# Fitting an antibody to the loops of a copper-binding protein

A histidine flanked by a leucine and a proline marks this site on a copper-binding protein from Candidatus Rokubacteria. The binder is an antibody Fv.

Target sequence: MISLARLSGQAPDGPVTMKTSPTDVGIAGFAFGPTKLTIAPGQYVTWTNADDSPHQITLAQSQERSAVLLKGQSHTQAFATAGVYEYTCGLHPNMKGSVEVK

Starting antibody: VH: QVQLVESGGGVVQPGRSLRLSCAASGFTSDVYYMHWVRQAPGKGLEWVAVILFDGSFKSYIESVKGRFTISRDNSKNTLYLQMNSLRVEDTAVYYCALEDLLSGSGIENWGQGTLVTVSS VL: DVVMTQSPLSLAVTLGQPASISCRSTQSSPLSNPNNYLNWFQQRPGQSPRRLIYKASNRASGVPDRFSGSESGTDFTLKISRVEAEDVGLYYCMQDLQPPRTFGQGTKVEIK

The predicted pose of the binder on its target:
Amino acid sequence: MISLARLSGQAPDGPVTMKTSPTDVGIAGFAFGPTKLTIAPGQYVTWTNADDSPHQITLAQSQERSAVLLKGQSHTQAFATAGVYEYTCGLHPNMKGSVEVK
Amino acid sequence: QVQLVESGGGVVQPGRSLRLSCAASGFTSDVYYMHWVRQAPGKGLEWVAVILFDGSFKSYIESVKGRFTISRDNSKNTLYLQMNSLRVEDTAVYYCALEDLLSGSGIENWGQGTLVTVSS
Amino acid sequence: DVVMTQSPLSLAVTLGQPASISCRSTQSSPLSNPNNYLNWFQQRPGQSPRRLIYKASNRASGVPDRFSGSESGTDFTLKISRVEAEDVGLYYCMQDLQPPRTFGQGTKVEIK
């Protein structure tokens, strides 16, 4: 049996973690992992870019954009109000994810 | 100093093809979009296509999808626009333009433009 | 597609007087506050466009301080506090909120 980490190869950035915390989202292979994340009001979400290509978190409704994230860089954001927050990569608009706050 | 120089424009009949080039130099950033923007004679500006510096994202206006292909050659810092199945309404000056994504300040640098005339 | 409507399409101004150009978005999406992705460009006669204003109100490097941008909801304004002879040309707004990026129709500024 091969663990997902061995099958996918090493994520190359810093201390290598496929973060499984409910508040973490990885960016790898031009995708968000997990694609859907559920958190409580006031919790933080941290996106970390493991791709060589840059990425940017862009919230669909507000059009708020993070800084551009180079490989290994992270963006952290709190969500105080319950709701569903859809987002994309601002540089790759086909990449989609969501944060549900409940 | 960023410099952008377009070439490859000319007069062609409808249904023919042209390839535009944009030679780029003087970049201060490694993270950027390159754009094609066109301006029909006596008309306004129209965005046409974009490519991310590493080629991982491309997008086009609907009227050119399937006919135009944006691409780049990393080894020459050259942007291309392959224009197939040209129509009279594609007649325009075509500009290439640079957007530095680290600054977040939008399209910043423009070339001089190259004229494409599509007429029978 | 987001339509950007400029007004007026033509503007004749006496040297030294102010000029004001508006640009309105057809989308009610939030182009307000610090994430305003509205740019202004100037195209002098026979020249390529150049950037004047980005993110609705930030002046680009090398742009004189007589140029300013502002916003209110879906309405955006470019102002020239004192028009000079070199300000003759075409002015365009462009939205970078939703693909595809779209320009206003342009406003021709001339000296009367």

Every structure and binding outcome here is computed, with no affinity measurement behind it. Numbering runs sequentially along each chain rather than by an antibody scheme. Antibody residues are marked heavy or light; all others belong to the target.

In the starting model, heavy L52, S56 and F57 surround that histidine, target H92. Heavy D54 hydrogen-bonds to S53, and heavy Y33 to the backbone of L91. The light chain meets the polar stretch from Q63 to R65. Each variant is built on, and judged against, the best design so far: the incumbent.

## The H92 loop and the Q63 edge

I only have budget for variants that improve binding. Does F to Y at heavy position 57, with Y to S at light position 37, qualify? It qualifies; predicted binding goes up.

Heavy Y57, in CDR-H2, keeps a ring against H92 and P93 and also reaches N94, a polar neighbor that may suit its hydroxyl. In CDR-L1, light S37 only grazes R65, where tyrosine lay against both Q63 and R65, and light D96 loses its backbone hydrogen bond to R65. The contacts suggest that heavy Y57 supplies the gain, although neither mutation is tested alone. Both enter the incumbent.

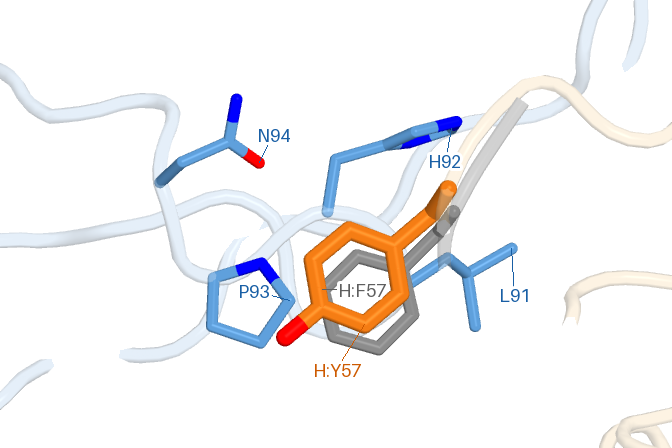
F to Y at heavy position 57, with the old side chain gray, the new one orange, and target L91, H92, P93 and N94 blue. In every panel, a dashed line is a polar contact in that particular model; the text counts only contacts that most of the models share.

How does Y to E at heavy position 57, with L to M at light position 97, look for binding? Poor; modelled binding deteriorates sharply.

Heavy E57 still touches H92 and P93 but misses N94. In CDR-L3, light M97 merely brushes Q63 and R65, where leucine rested on Q63. Heavy Y33 also loses its bond to L91, and heavy L102 leaves V68. A flexible, charged glutamate is probably a poor substitute for a flat ring against histidine and proline. The incumbent stays.

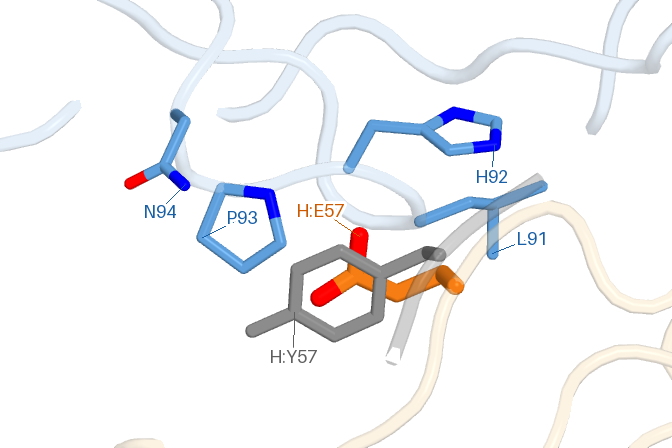
Y to E at heavy position 57, beside target L91 through N94.

What happens to binding when the antibody carries D to M at heavy position 54 and L to H at light position 97? Binding is predicted to deteriorate severely.

In the incumbent, heavy D54 hydrogen-bonds to S53 and light L97 leans on Q63. The variant cannot be placed reliably on the target, so its contacts are unknown. Losing the carboxylate that pairs with the serine is one plausible cause. Neither mutation is kept.

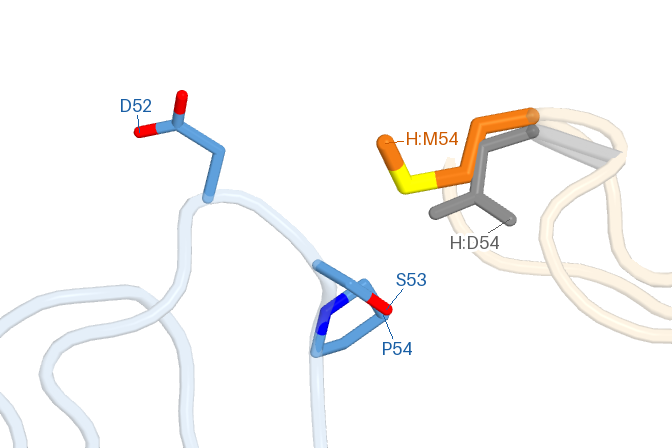
D to M at heavy position 54, beside target D52, S53 and P54.

Is the variant with Y to N at heavy position 57 and L to G at light position 97 expected to keep, gain or lose binding? It is expected to lose a great deal.

Heavy N57 trades the ring's packing for a hydrogen bond to the L91 backbone, while light G97, lacking a side chain, scarcely reaches Q63. The antibody shifts, breaking the bonds from heavy Y33 to L91 and heavy D54 to S53, and parting heavy S56 from F30. The new bond apparently cannot repay these losses, and the incumbent stands.

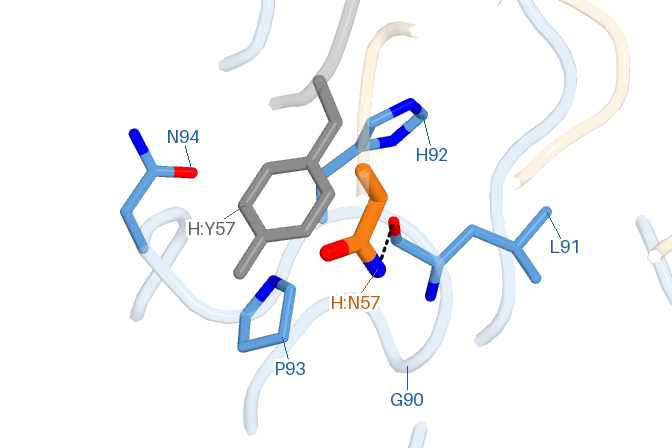
Y to N at heavy position 57, beside target G90 through N94.

## Around L91 and S53

On a budget reserved for improvements, does Y to Q at heavy position 33, with N to S at light position 33, qualify? It doesn't; predicted binding falls steeply.

The mutations replace the CDR-H1 tyrosine that bonds to the L91 backbone and a CDR-L1 asparagine that contacts Q63. Both replacements are polar but shorter, so they may not reach. With no dependable model of the complex, that remains a guess. The variant is dropped.

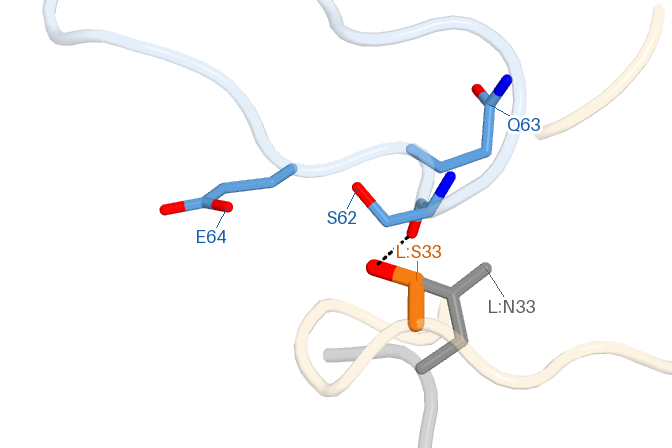
N to S at light position 33, beside target S62, Q63 and E64.

How does L to I at heavy position 52, with S to A at heavy position 56, look? Poor; computed binding is far weaker.

Heavy L52 normally lies against H92, while heavy S56 touches F30 and hydrogen-bonds to both S53 and H92. Alanine lacks that hydroxyl, and isoleucine branches closer to the backbone than leucine. Either small change might spoil a close fit, but the variant's placement is too uncertain to say. The incumbent remains.

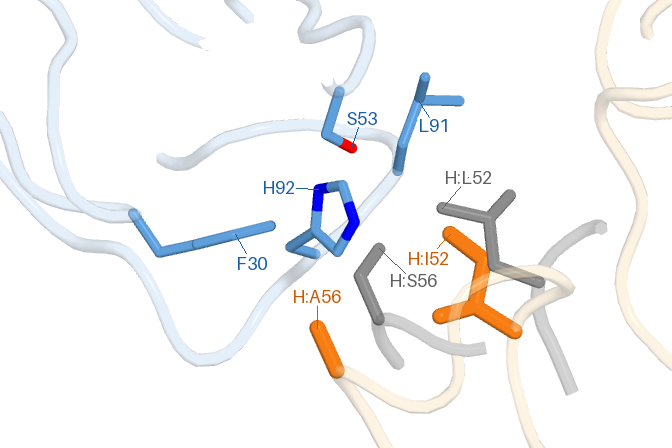
S to A at heavy position 56 and L to I at heavy position 52, with target F30, S53, L91 and H92.

What happens with Y to N at heavy position 57 and N to L at light position 33? Binding is predicted to drop sharply.

Light L33 fails to hold asparagine's contact with Q63. Heavy N57 again bonds to the L91 backbone, and the antibody again shifts, losing the same heavy Y33, D54 and S56 contacts, although heavy L52 gains L91. This repetition with a different partner mutation implicates heavy N57. Nothing carries forward.

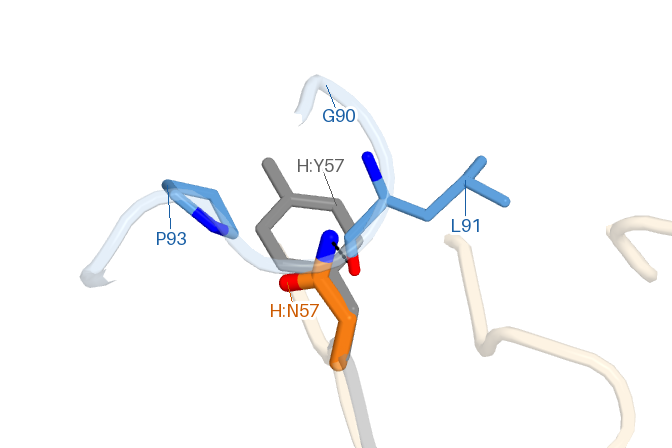
Y to N at heavy position 57 near target G90, L91 and P93, with the old antibody laid onto the new pose.

Should D to L at heavy position 54, with Y to F at heavy position 57, keep, gain or lose binding? The prediction is a large loss.

No trustworthy bound arrangement emerges. Leucine cannot reproduce aspartate's bond to S53, and phenylalanine may give up N94. Since the starting antibody docks with heavy F57, suspicion falls mainly on heavy L54. The incumbent holds.

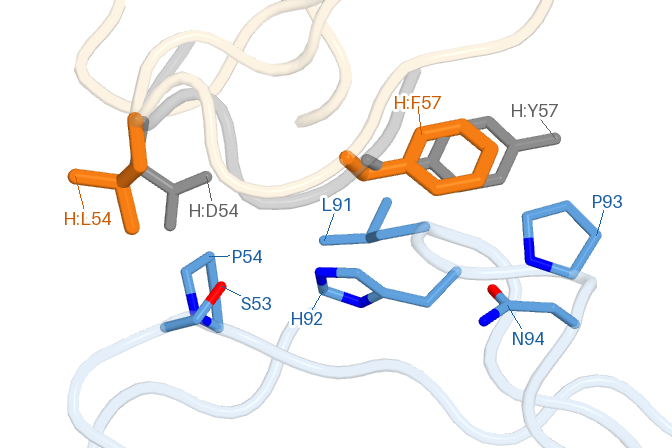
Y to F at heavy position 57 and D to L at heavy position 54, laid onto the earlier pose near target S53, P54 and L91 through N94.

If I can fund only gains, does D to Y at heavy position 54, with L to Y at heavy position 102, qualify? It doesn't; modelled binding goes far down.

Bulky rings replace the short partner of S53 and the CDR-H3 leucine resting on V68. Crowding at either is conceivable, though the model is too unsure to show it. All three replacements of heavy D54 accompany large predicted losses, each alongside another mutation. This variant is discarded too.

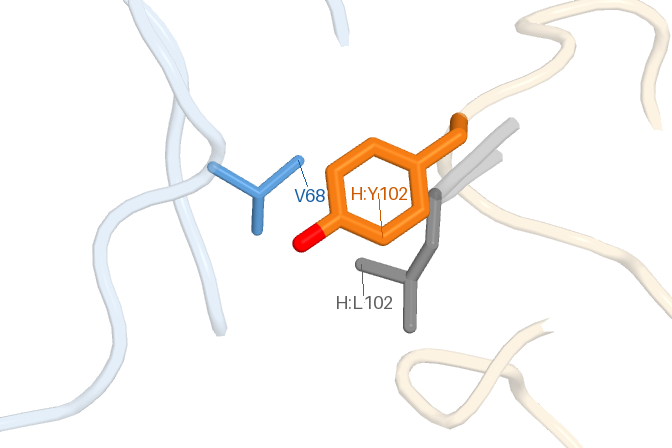
L to Y at heavy position 102, beside target V68.

## P93 and the Q63–R65 stretch

How does Y to K at heavy position 57, with L to V at light position 97, look for binding? Poor; predicted binding deteriorates badly.

Lysine has length but no flat face for H92 and P93, and valine shortens the side chain that meets Q63. These are chemical inferences, as the complex has no reliable geometry. The incumbent is unchanged.

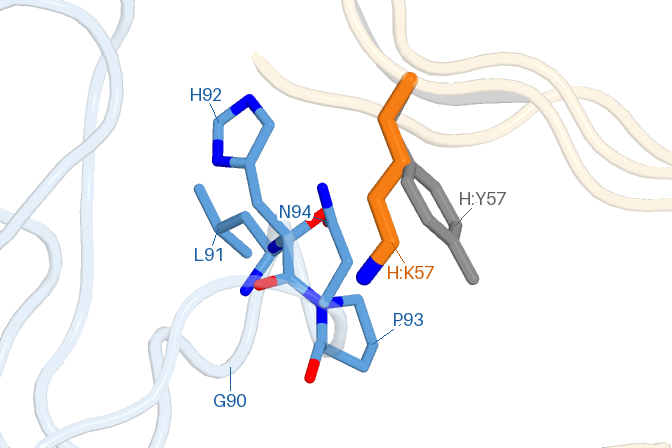
Y to K at heavy position 57, laid onto the earlier pose beside target G90 through N94.

What happens when the antibody carries S to N at heavy position 56 and Y to V at heavy position 57? Binding is expected to weaken greatly.

Asparagine may be too large for serine's place among F30, S53 and H92, and valine too short to span H92 to N94. No credible pose is available to separate these explanations. Both mutations are set aside.

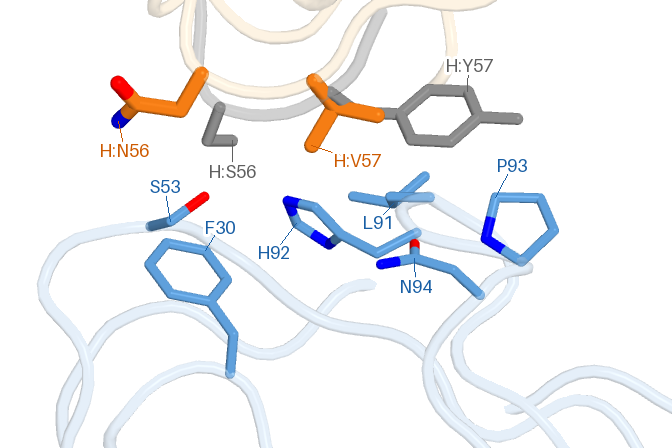
Y to V at heavy position 57 and S to N at heavy position 56, laid onto the earlier pose near target F30, S53 and L91 through N94.

May I ask whether S to H at light position 37, with L to I at light position 97, is expected to keep, gain or lose binding? It is expected to gain.

Where serine only skimmed R65, light H37 lies against Q63 and R65 and hydrogen-bonds to Q63. Light I97 preserves leucine's contact with Q63. Restoring a polar ring plausibly helps, though isoleucine may contribute. This variant becomes the incumbent.

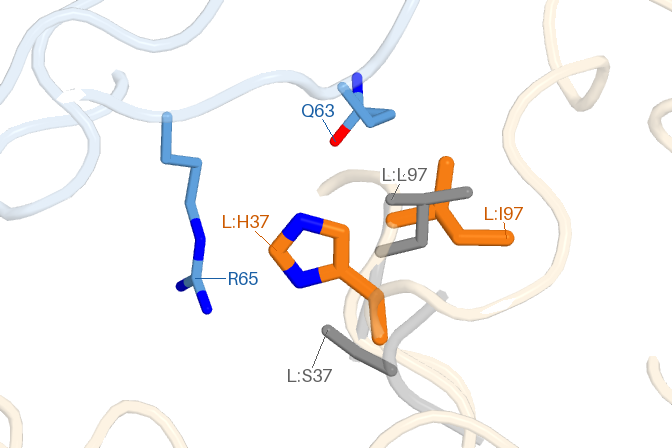
S to H at light position 37 and L to I at light position 97, with target Q63 and R65.

Does Y to V at heavy position 57, with H to Y at light position 37, qualify for my improvements-only budget? It doesn't; computed binding plunges.

The mutations remove the ring covering H92 to N94 and the histidine bonded to Q63, and the antibody finds no convincing placement. Light Y37 docks in the starting design, so heavy V57 is the likelier cause. The incumbent stays.

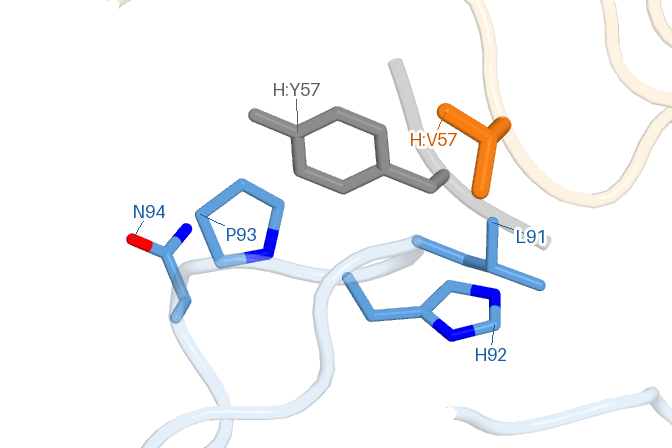
Y to V at heavy position 57, beside target L91 through N94.

How does H to Y at light position 37, with R to Y at light position 101, look? Promising: predicted binding improves.

Light Y37 covers Q63 and R65 without histidine's hydrogen bond. Light position 101, in CDR-L3, makes no lasting target contact as either residue. Elsewhere, heavy L52 gains L91, light Q98 meets P93, and light I97 forms a backbone hydrogen bond with R65. The loops may settle differently, but the mutated residues' own contacts do not explain the gain. Both mutations join the incumbent.

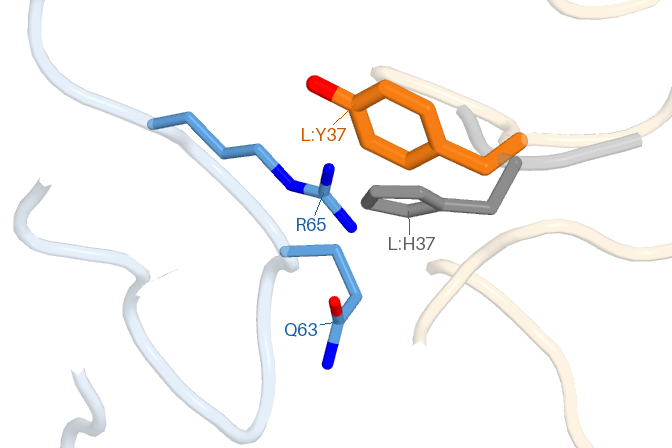
H to Y at light position 37, with target Q63 and R65.

What happens with L to N at light position 31 and I to L at light position 97? Modelled binding stays about level.

Light N31, in CDR-L1, touches A60 and makes a backbone hydrogen bond with Q63, where leucine had no steady contact. Light L97 keeps isoleucine's contacts with Q63 and R65. The added polar contact may only repay the cost of displacing water. The incumbent is retained.

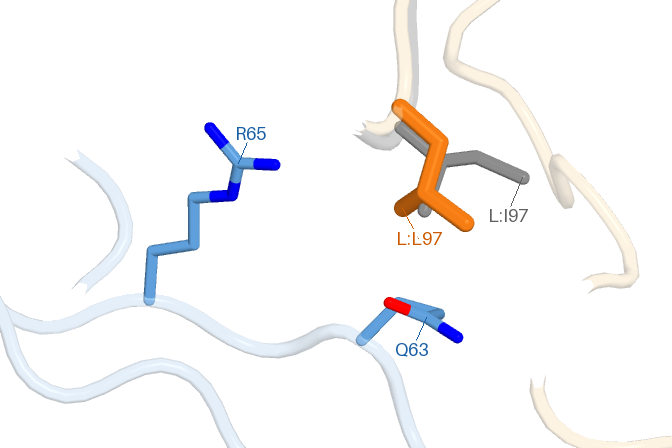
I to L at light position 97, with target Q63 and R65.

## The whole interface

The best design carries F to Y at heavy position 57, L to I at light position 97 and R to Y at light position 101, with light position 37 back at tyrosine. Its interface is confidently modelled, and its predicted binding is far better than the starting antibody's.

Final antibody: VH: QVQLVESGGGVVQPGRSLRLSCAASGFTSDVYYMHWVRQAPGKGLEWVAVILFDGSYKSYIESVKGRFTISRDNSKNTLYLQMNSLRVEDTAVYYCALEDLLSGSGIENWGQGTLVTVSS VL: DVVMTQSPLSLAVTLGQPASISCRSTQSSPLSNPNNYLNWFQQRPGQSPRRLIYKASNRASGVPDRFSGSESGTDFTLKISRVEAEDVGLYYCMQDIQPPYTFGQGTKVEIK

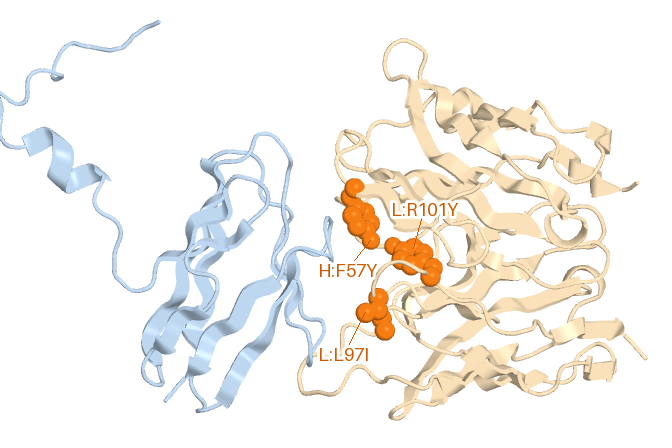
The final complex, with the target pale blue, the antibody pale orange and side chains that differ from the start as orange spheres.

The predictions favor a heavy chain that lays Y57 across target H92, P93 and N94, with short polar side chains at heavy D54 and S56 to bond with S53. They favor keeping heavy Y33 on the L91 backbone, amid hydrophobic contacts from heavy V31, L52, F53, L101 and L102. On the light chain, they favor a polar ring at position 37 against Q63 and R65, isoleucine or leucine at 97, and possibly tyrosine at 101 as indirect support.

Because the mutations come in pairs, each preference is an inference. The clearest things to avoid are a nonaromatic residue at heavy position 57 and replacement of the hydrogen-bonding side chains at heavy positions 54 and 56.